Substitutions in an antibody Fv designed against a bacterial BON domain-containing protein

The target is a bacterial BON domain-containing protein, with the sequence: MDQSNDPADVEMTRKIRDAITSSEGLSVNARNVKVITQGGSVVLRGPVESEQEKQTIESIARNAAGGGRVDNQLEVAPGT

The starting Fv, numbered sequentially along its heavy chain (HC) and light chain (LC), is: VH: QVQLQQSGADLVRPGASVKLSCTASGFTSTSYYMHWVKQRPEQGLEWIGRIRPRSGDTKYAPKFQDKATLTADTSSNTAYLQLSSLTSEDTAVYYCGRDLNIDSWGQGTTLTVSS VL: DIVMTQSQKLMSTSVGDRVSITCKASQIITIMLAWYQQKPGQSPKPLIYLVSNRQTGVPDRFTGSGSGTDFTLTINNVQSDDLADYFCLQRYKAGRTFGAGTKLELK

Folding the sequences together gives this model.
Amino acid sequence: MDQSNDPADVEMTRKIRDAITSSEGLSVNARNVKVITQGGSVVLRGPVESEQEKQTIESIARNAAGGGRVDNQLEVAPGT
Amino acid sequence: QVQLQQSGADLVRPGASVKLSCTASGFTSTSYYMHWVKQRPEQGLEWIGRIRPRSGDTKYAPKFQDKATLTADTSSNTAYLQLSSLTSEDTAVYYCGRDLNIDSWGQGTTLTVSS
Amino acid sequence: DIVMTQSQKLMSTSVGDRVSITCKASQIITIMLAWYQQKPGQSPKPLIYLVSNRQTGVPDRFTGSGSGTDFTLTINNVQSDDLADYFCLQRYKAGRTFGAGTKLELK
């Protein structure tokens, strides 16, 4: 899925990015995950350092998507 | 399943320093944060700060920036809270708590600062 | 600093009732809110993380809701074992802050 240029999708990506960077305690990897929005749907990709980071980013995305689909492809990278 | 075991109660004089410990046991990820929380009966719970033991990265609440020092020893799975220049205001129960959600808590260590 | 306000310090209830404990943030914290239970002489016990996710072992009669600044912990069918202090905690920016707590007692 490629990032949409639709203003609503672009704003959703911005909201998700802002919430991720504002969250206390997220690792550098978690703060740099890829967020892709299209047609109100979200795809999350990249490494995170724990299951709790994965859950945190998923919850942020679901809150921003307001019932849109969230495809969480984040991978917990052990030992980082 | 994760257990956090804290050091025992301590009685110290004003002006001294103390180092409290928190040892994790059970199956644990190597990628976690350890938090410290102060509780006084009438003041509630106050977050002191947290450390990421793997990197030594710390963050402190502004109130505790000049009072507390957080360290960790990954080889023993132990985190430490050092409190300096103790006063009666430091008399409290101190808890350690694990991970982003603070979903595991130690039993608490009672510190009494008395002349 | 983000101030977490629990406007009710003491709530009286009866076994079987439904109770709602509120927590308000001084600024938008999105969904970065947790709830803890504490009984006398014990450490805090985690109940709910990220607004609505129950910790393992927490009965489903505990539910959390809210977003932004206004958050609620609801206890359905209150049991005598639920008598405790309840605290909210934010983890948004600039560290973490707790609410002052709400004590739940029987009438």

Nothing here has been tested at the bench, and all structures and effects on binding are computed predictions.

The first variant carries LC T30→I, which is a predicted gain for binding over the starting design. LC T30, in CDR-L1, makes no lasting contact with the target, whereas isoleucine rests against A19 in one of the target's helices. Both side chains branch at the β-carbon, but isoleucine is longer and has no hydroxyl. The methyl group of an alanine offers only a nonpolar surface, so the new residue is plausibly the better partner for it. This variant becomes the current lead.

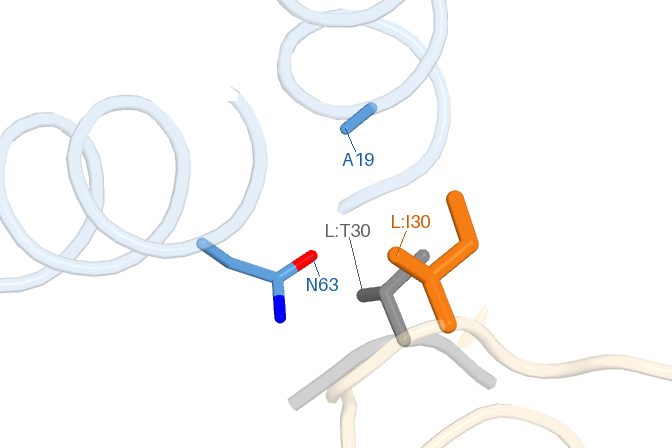
LC T30→I is shown with target A19 and N63, with the old side chain in gray, the new one in orange and target residues in blue. Each close-up shows one of several predicted models, with close polar atoms joined by dashes; the discussion ignores those that don't recur across predictions.

In the LC I31→V variant, the binder's modelled hold on the target is stronger. LC I31, also in CDR-L1, lies against target S59, I60 and N63. Valine, one carbon shorter, keeps S59 and N63 but lets go of I60. Its neighbors adjust as well: LC M32 moves from target S23 to T56, LC I30 leaves target A19, and the backbone hydrogen bond to target E24 passes from LC R91 to LC Y92. The smaller side chain may let the light chain settle more comfortably against the helix, though no single contact accounts for the gain. The current lead now carries both CDR-L1 substitutions.

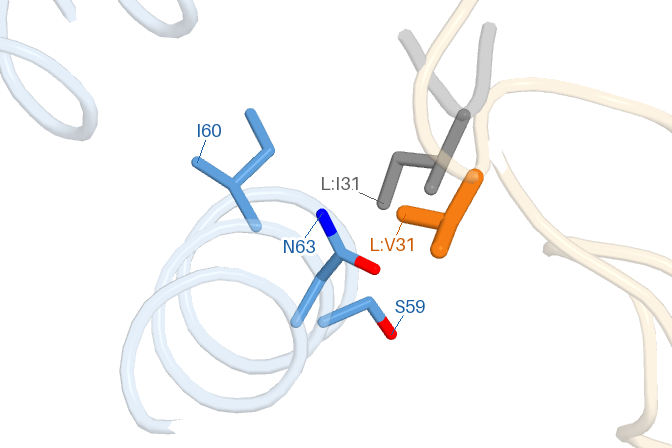
LC I31→V is shown with target S59, I60 and N63.

LC R91→N + LC Y92→F is predicted to be highly unfavorable for binding. In CDR-L3, LC R91 lies against target T56 and hydrogen-bonds to it, while the much shorter asparagine only grazes target G25. Phenylalanine at LC 92 keeps the tyrosine's contact with target S22 and its backbone bond to E24, exchanges A19 for S23, and adds a backbone bond to G25. A few packing contacts form elsewhere, but HC Y33 loses its grip on target G25 and HC R50 loses its salt bridge to target E24. The loss of these polar anchors is a likely cause, although the two substitutions cannot be judged separately. Both are discarded.

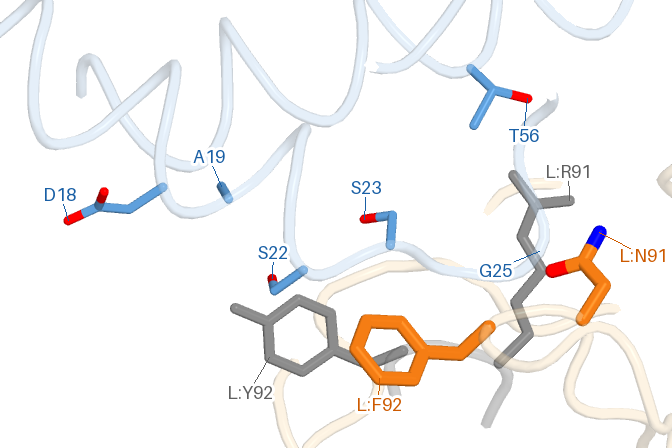
LC R91→N + LC Y92→F is shown with target D18, A19, S22, S23, G25 and T56.

According to the prediction, HC P53→L + LC V51→L makes the binder better at holding the target. The positions lie in CDR-H2 and CDR-L2, and neither touches the target steadily before or after. The only change at the interface is that the framework residue LC Y49 comes away from target Q55, so the contacts do not explain the result. An indirect effect is conceivable, since removing a proline frees the backbone and each position adjoins a contact residue, HC R52 or LC L50. Neither leucine can be credited alone, and both pass into the current lead.

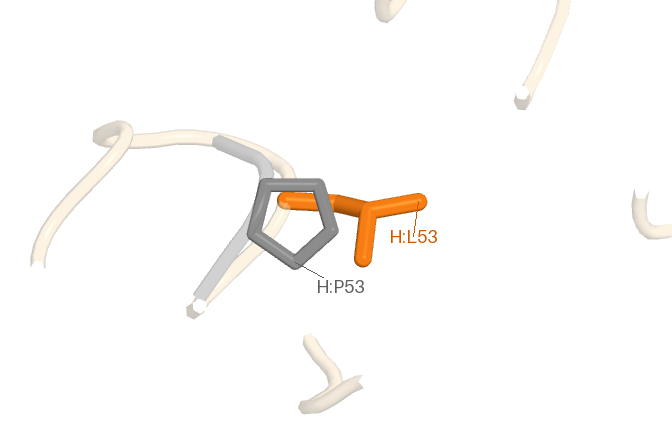
The close-up shows HC P53→L, with no target residue near enough to be drawn.

With LC M32→K in place, the target is predicted to be engaged far worse than by the current lead. The CDR-L1 methionine lies against target T56. Lysine turns instead to target S23 and forms a hydrogen bond there. LC V31 picks up target I60, and LC Y92 gains a hydrogen bond to target S22 while losing A19. Lysine and methionine are similar in length, but a charged amino group is costly to withdraw from water. That cost, together with the lost packing on T56, probably outweighs the new hydrogen bonds. Methionine stays.

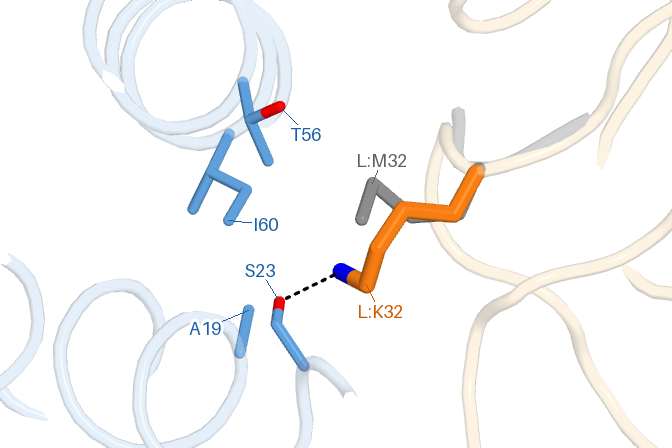
LC M32→K is shown with target A19, S23, T56 and I60.

Bearing the LC R91→K substitution, the binder is expected to bind the target much less strongly. Lysine keeps the positive charge but loses the hydrogen bond to target T56, leaving only a backbone bond to target E24. Arginine reaches farther, and its flat guanidinium group donates hydrogen bonds in several directions. Because asparagine also fails to reach T56, this single substitution suggests that the position depends on arginine's length and geometry, and that charge alone is not enough. The current lead keeps LC R91.

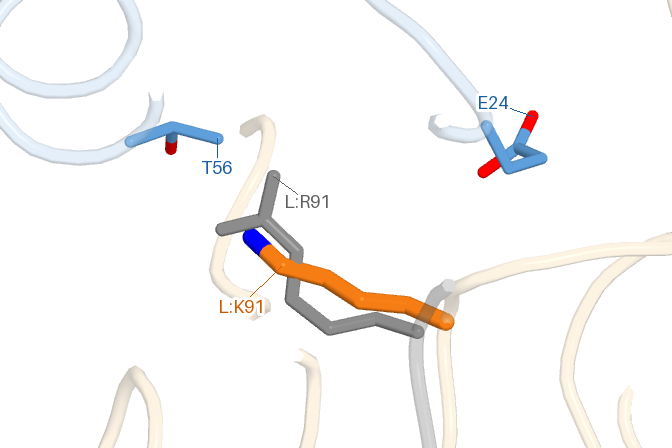
LC R91→K is shown with target E24 and T56.

As modelled, LC N53→H is a non-event for binding. This CDR-L2 residue only brushes target S59, whether it is asparagine or histidine. LC Y49 gains a hydrogen bond to target Q55, but with no evident benefit, perhaps because an exposed hydrogen bond merely replaces one made with water. The position seems to sit at the rim of the interface, where one polar side chain can stand in for another. The substitution is not adopted.

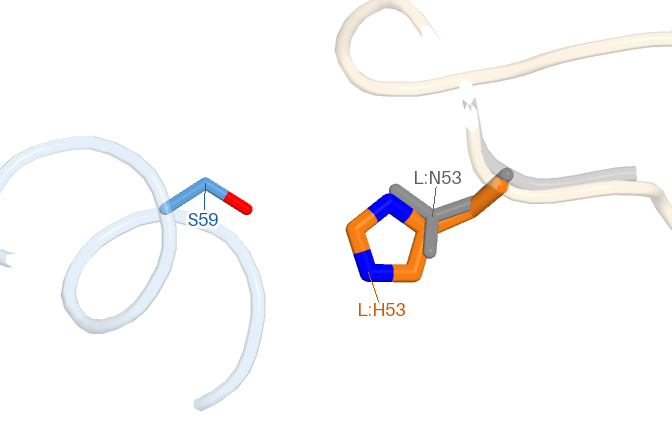
LC N53→H is shown with target S59.

In the LC K93→N variant, the predicted hold on the target is weaker. LC K93, in CDR-L3, rests against target S22, while asparagine makes only glancing contact with S22 and E24. Next door, LC Y92 trades target A19 for S23. Lysine's long aliphatic stem probably supplies packing that asparagine cannot, and its positive charge may also suit a surface that carries the acidic target residue E24. The lysine is retained.

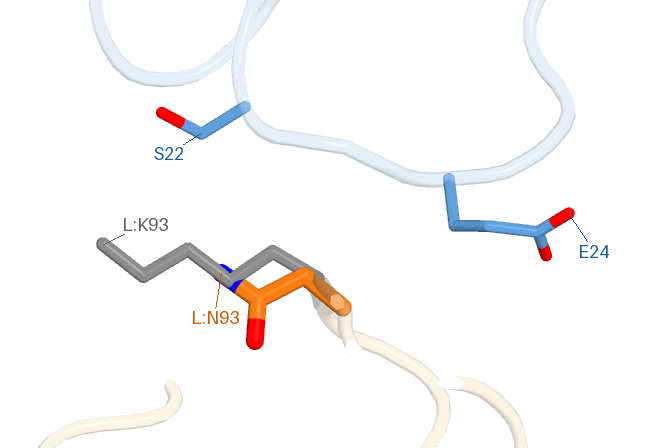
LC K93→N is shown with target S22 and E24.

HC N101→G is computed to be unfavorable for binding. HC N101, in CDR-H3, both packs against target Q52 and hydrogen-bonds to it through the backbone. Glycine preserves the backbone bond but has no side chain to pack with, and a new contact between LC Y92 and target S23 does not compensate. The lost packing may contribute, but the asparagine could also matter in ways that contacts do not reveal, such as steadying the shape of this short loop. The current lead is unchanged.

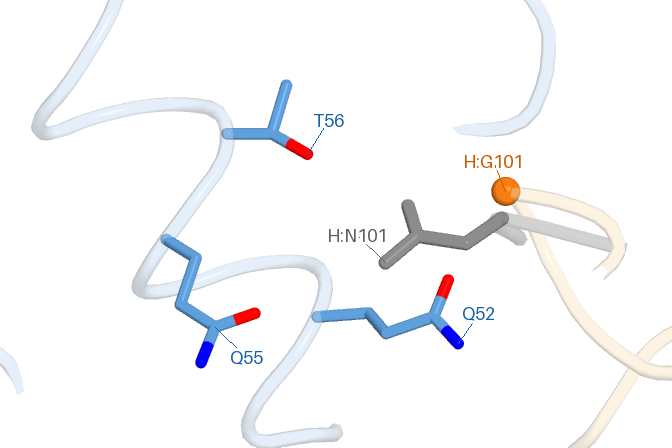
HC N101→G is shown with target Q52, Q55 and T56.

The model finds that LC G95→F + LC R96→K makes the binder worse at holding the target. In CDR-L3, LC G95 just skims target E24, and phenylalanine makes no stable contact in its place. Lysine at LC 96 keeps the arginine's salt bridge to E24, while LC Y92 again shifts from target A19 to S23. The bulky ring may strain a loop that relies on glycine's flexibility, or lysine may pair less well with the carboxylate. The contacts do not distinguish these possibilities, and neither substitution is kept.

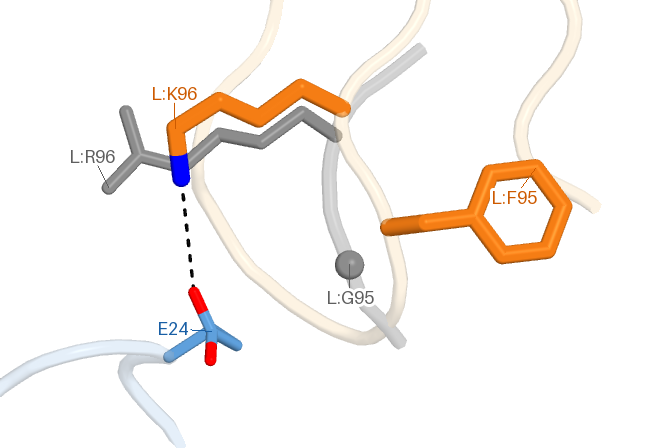
LC G95→F + LC R96→K is shown with target E24.

With HC N101→S + LC Y92→W in place, the modelled binder engages the target less well than the current lead does. Serine, like glycine, retains the backbone bond to target Q52 but loses the packing against it. Tryptophan reproduces the tyrosine's contacts, lying on target A19 and S22 with a backbone bond to E24, so its larger ring adds no new partner. The resemblance to the glycine variant points toward HC 101, but a cost from the tryptophan cannot be excluded. The pair is set aside.

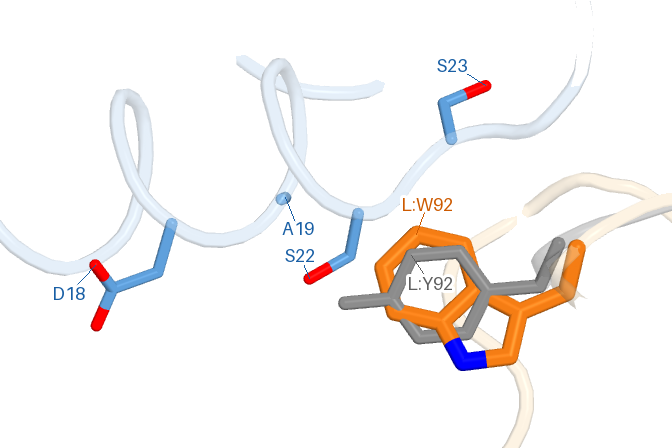
LC Y92→W is shown with target D18, A19, S22 and S23.

Bearing LC L50→R, the binder is predicted to bind the target far less strongly. The CDR-L2 leucine covers target Q55, T56 and S59 on one face of a helix. Arginine still lies against Q55 and T56, and it hydrogen-bonds to S59. Around it, HC N101 loses its packing on target Q52, and the backbone bond to target E24 returns from LC Y92 to LC R91 as CDR-L3 makes further contacts with that glutamate. None of the three target residues under the leucine carries a charge to balance the arginine, so a compact nonpolar side chain probably fits better, even on this polar surface. Leucine remains.

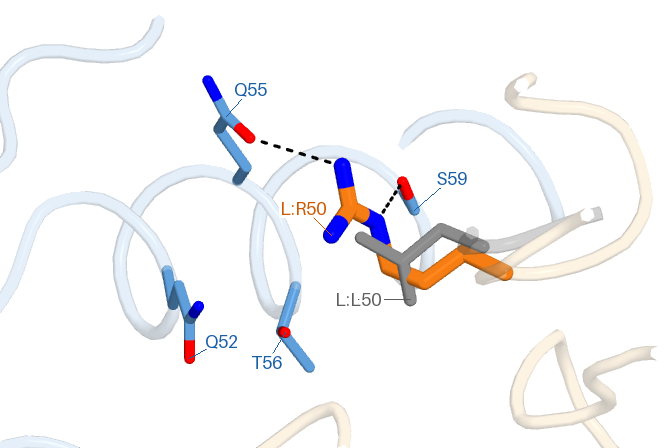
LC L50→R is shown with target Q52, Q55, T56 and S59.

By the model's account, HC K59→M + LC R91→G is a large loss for binding. Methionine at HC 59, in CDR-H2, lies against target E24 as the lysine does, though without a complementary charge. Glycine at LC 91 gives up the hydrogen bond to target T56 and makes only a backbone bond to E24, while LC V31 gains contact with target I60. All three replacements of LC R91 lose the T56 bond and occur in much poorer variants. The missing arginine is therefore the likelier cause, although the methionine's share is unknown. Neither change is carried forward.

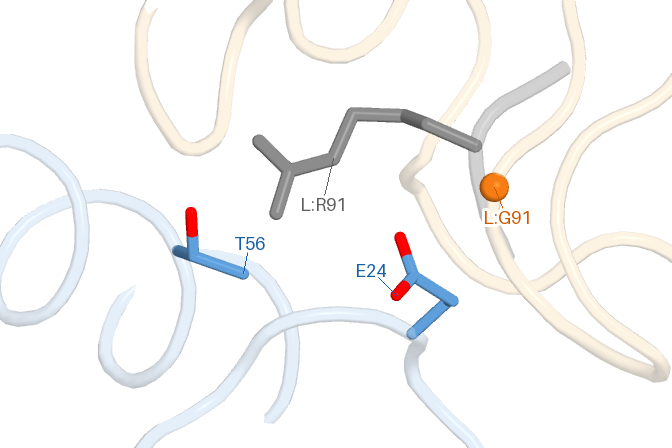
LC R91→G is shown with target E24 and T56.

In the HC Y33→D + HC R50→L variant, the computed hold on the target is weaker. HC Y33, in CDR-H1, lies against target G25 and hydrogen-bonds to its backbone, and HC R50, in CDR-H2, forms a salt bridge with target E24. Neither replacement stays in touch with the target. Other residues partly fill in: HC K59 pairs with E24, and HC R52 bonds to the G25 backbone at the expense of its salt bridge to target E49. LC Y49 regains target Q55, but LC Y92 and LC K93 lose target A19 and S22, respectively. Removing a positive charge and adding a negative one near E24 probably suits this loop poorly, though the two effects are not separated. The current lead stands.

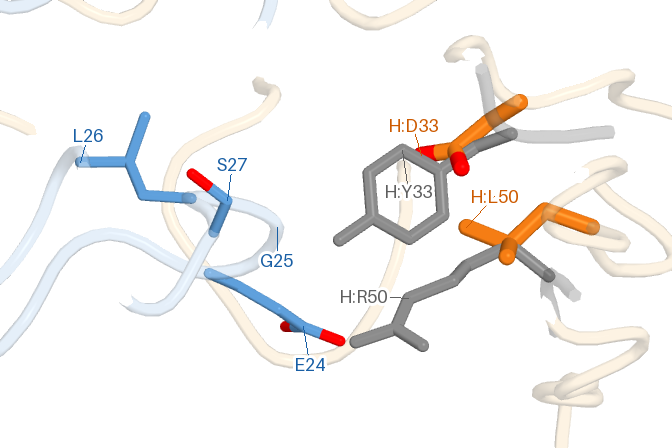
HC Y33→D + HC R50→L is shown with target E24, G25, L26 and S27.

HC N101→E is unfavorable for binding in the prediction. Glutamate keeps both the backbone bond and the packing against target Q52, so the contacts offer no explanation. Its negative charge may be unwelcome near HC D99, HC D103 and target E53. Taken with the glycine and serine variants, this result suggests that packing alone is insufficient and that the position prefers asparagine's particular size and neutral amide. The glutamate is not adopted.

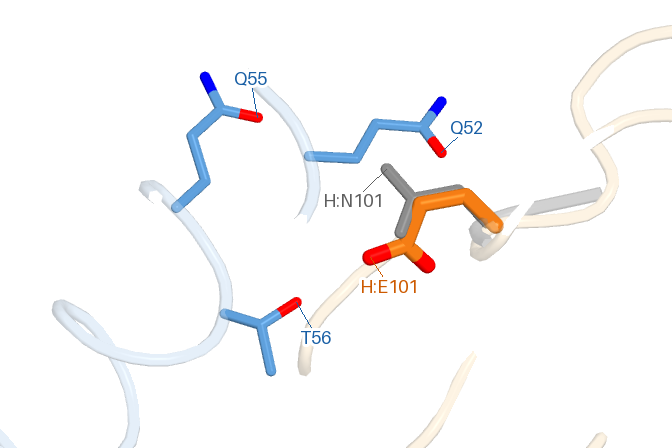
HC N101→E is shown with target Q52, Q55 and T56.

The best design overall combines LC T30→I + LC I31→V + LC V51→L + HC P53→L. It is predicted to bind far better than the starting Fv, and its interface is modelled with confidence. Its sequence is: VH: QVQLQQSGADLVRPGASVKLSCTASGFTSTSYYMHWVKQRPEQGLEWIGRIRLRSGDTKYAPKFQDKATLTADTSSNTAYLQLSSLTSEDTAVYYCGRDLNIDSWGQGTTLTVSS VL: DIVMTQSQKLMSTSVGDRVSITCKASQIIIVMLAWYQQKPGQSPKPLIYLLSNRQTGVPDRFTGSGSGTDFTLTINNVQSDDLADYFCLQRYKAGRTFGAGTKLELK

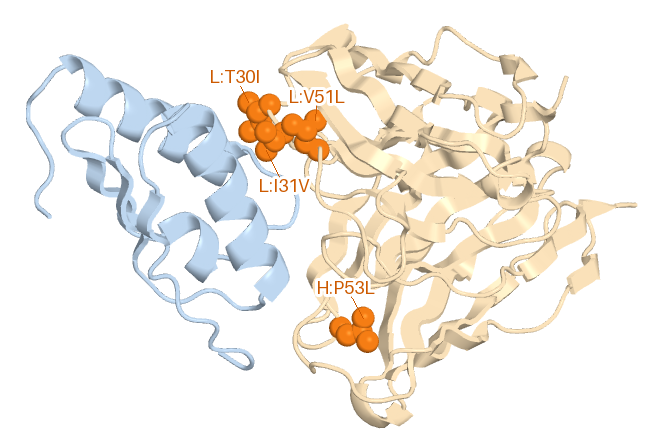
The final complex is shown with the target in pale blue, the binder in pale orange and the side chains that differ from the start as orange spheres.

The predictions favor a binder that grips both the target's loop around E24 and G25 and its helix from Q52 to N63. At the loop, they favor basic side chains around E24, with HC R50 and LC R96 forming salt bridges and HC K59 alongside, and the ring and hydroxyl of HC Y33 at G25. Next to the loop, LC Y92 covers target A19 and S22, and the long LC K93 also rests on S22. HC R52 pairs with target E49 and HC R54 bonds to the backbone of target G79, although neither is tested by substitution.

On the helix, CDR-H3 surrounds target Q52 with HC D99, L100, N101 and D103, and asparagine is the preferred residue at HC 101. The clearest predicted requirements center on target T56: arginine at LC 91 to hydrogen-bond to it, and uncharged, nonpolar side chains at LC 32 and LC 50 to pack against it. Farther along, valine at LC 31 is favored over isoleucine against target S59 and N63. Isoleucine at LC 30 and the pair of leucines at LC 51 and HC 53 are also favored, though none has a steady target contact in the final model.

The predictions argue against replacing LC R91, even with lysine, against putting a positive charge at LC 32 or LC 50, against shortening LC K93, and against stripping the tyrosine and arginine that hold the target's E24 loop. A new hydrogen bond does not by itself signal better predicted binding, and the modelled gains all come from modest changes to nonpolar side chains at the edge of the interface or just behind it.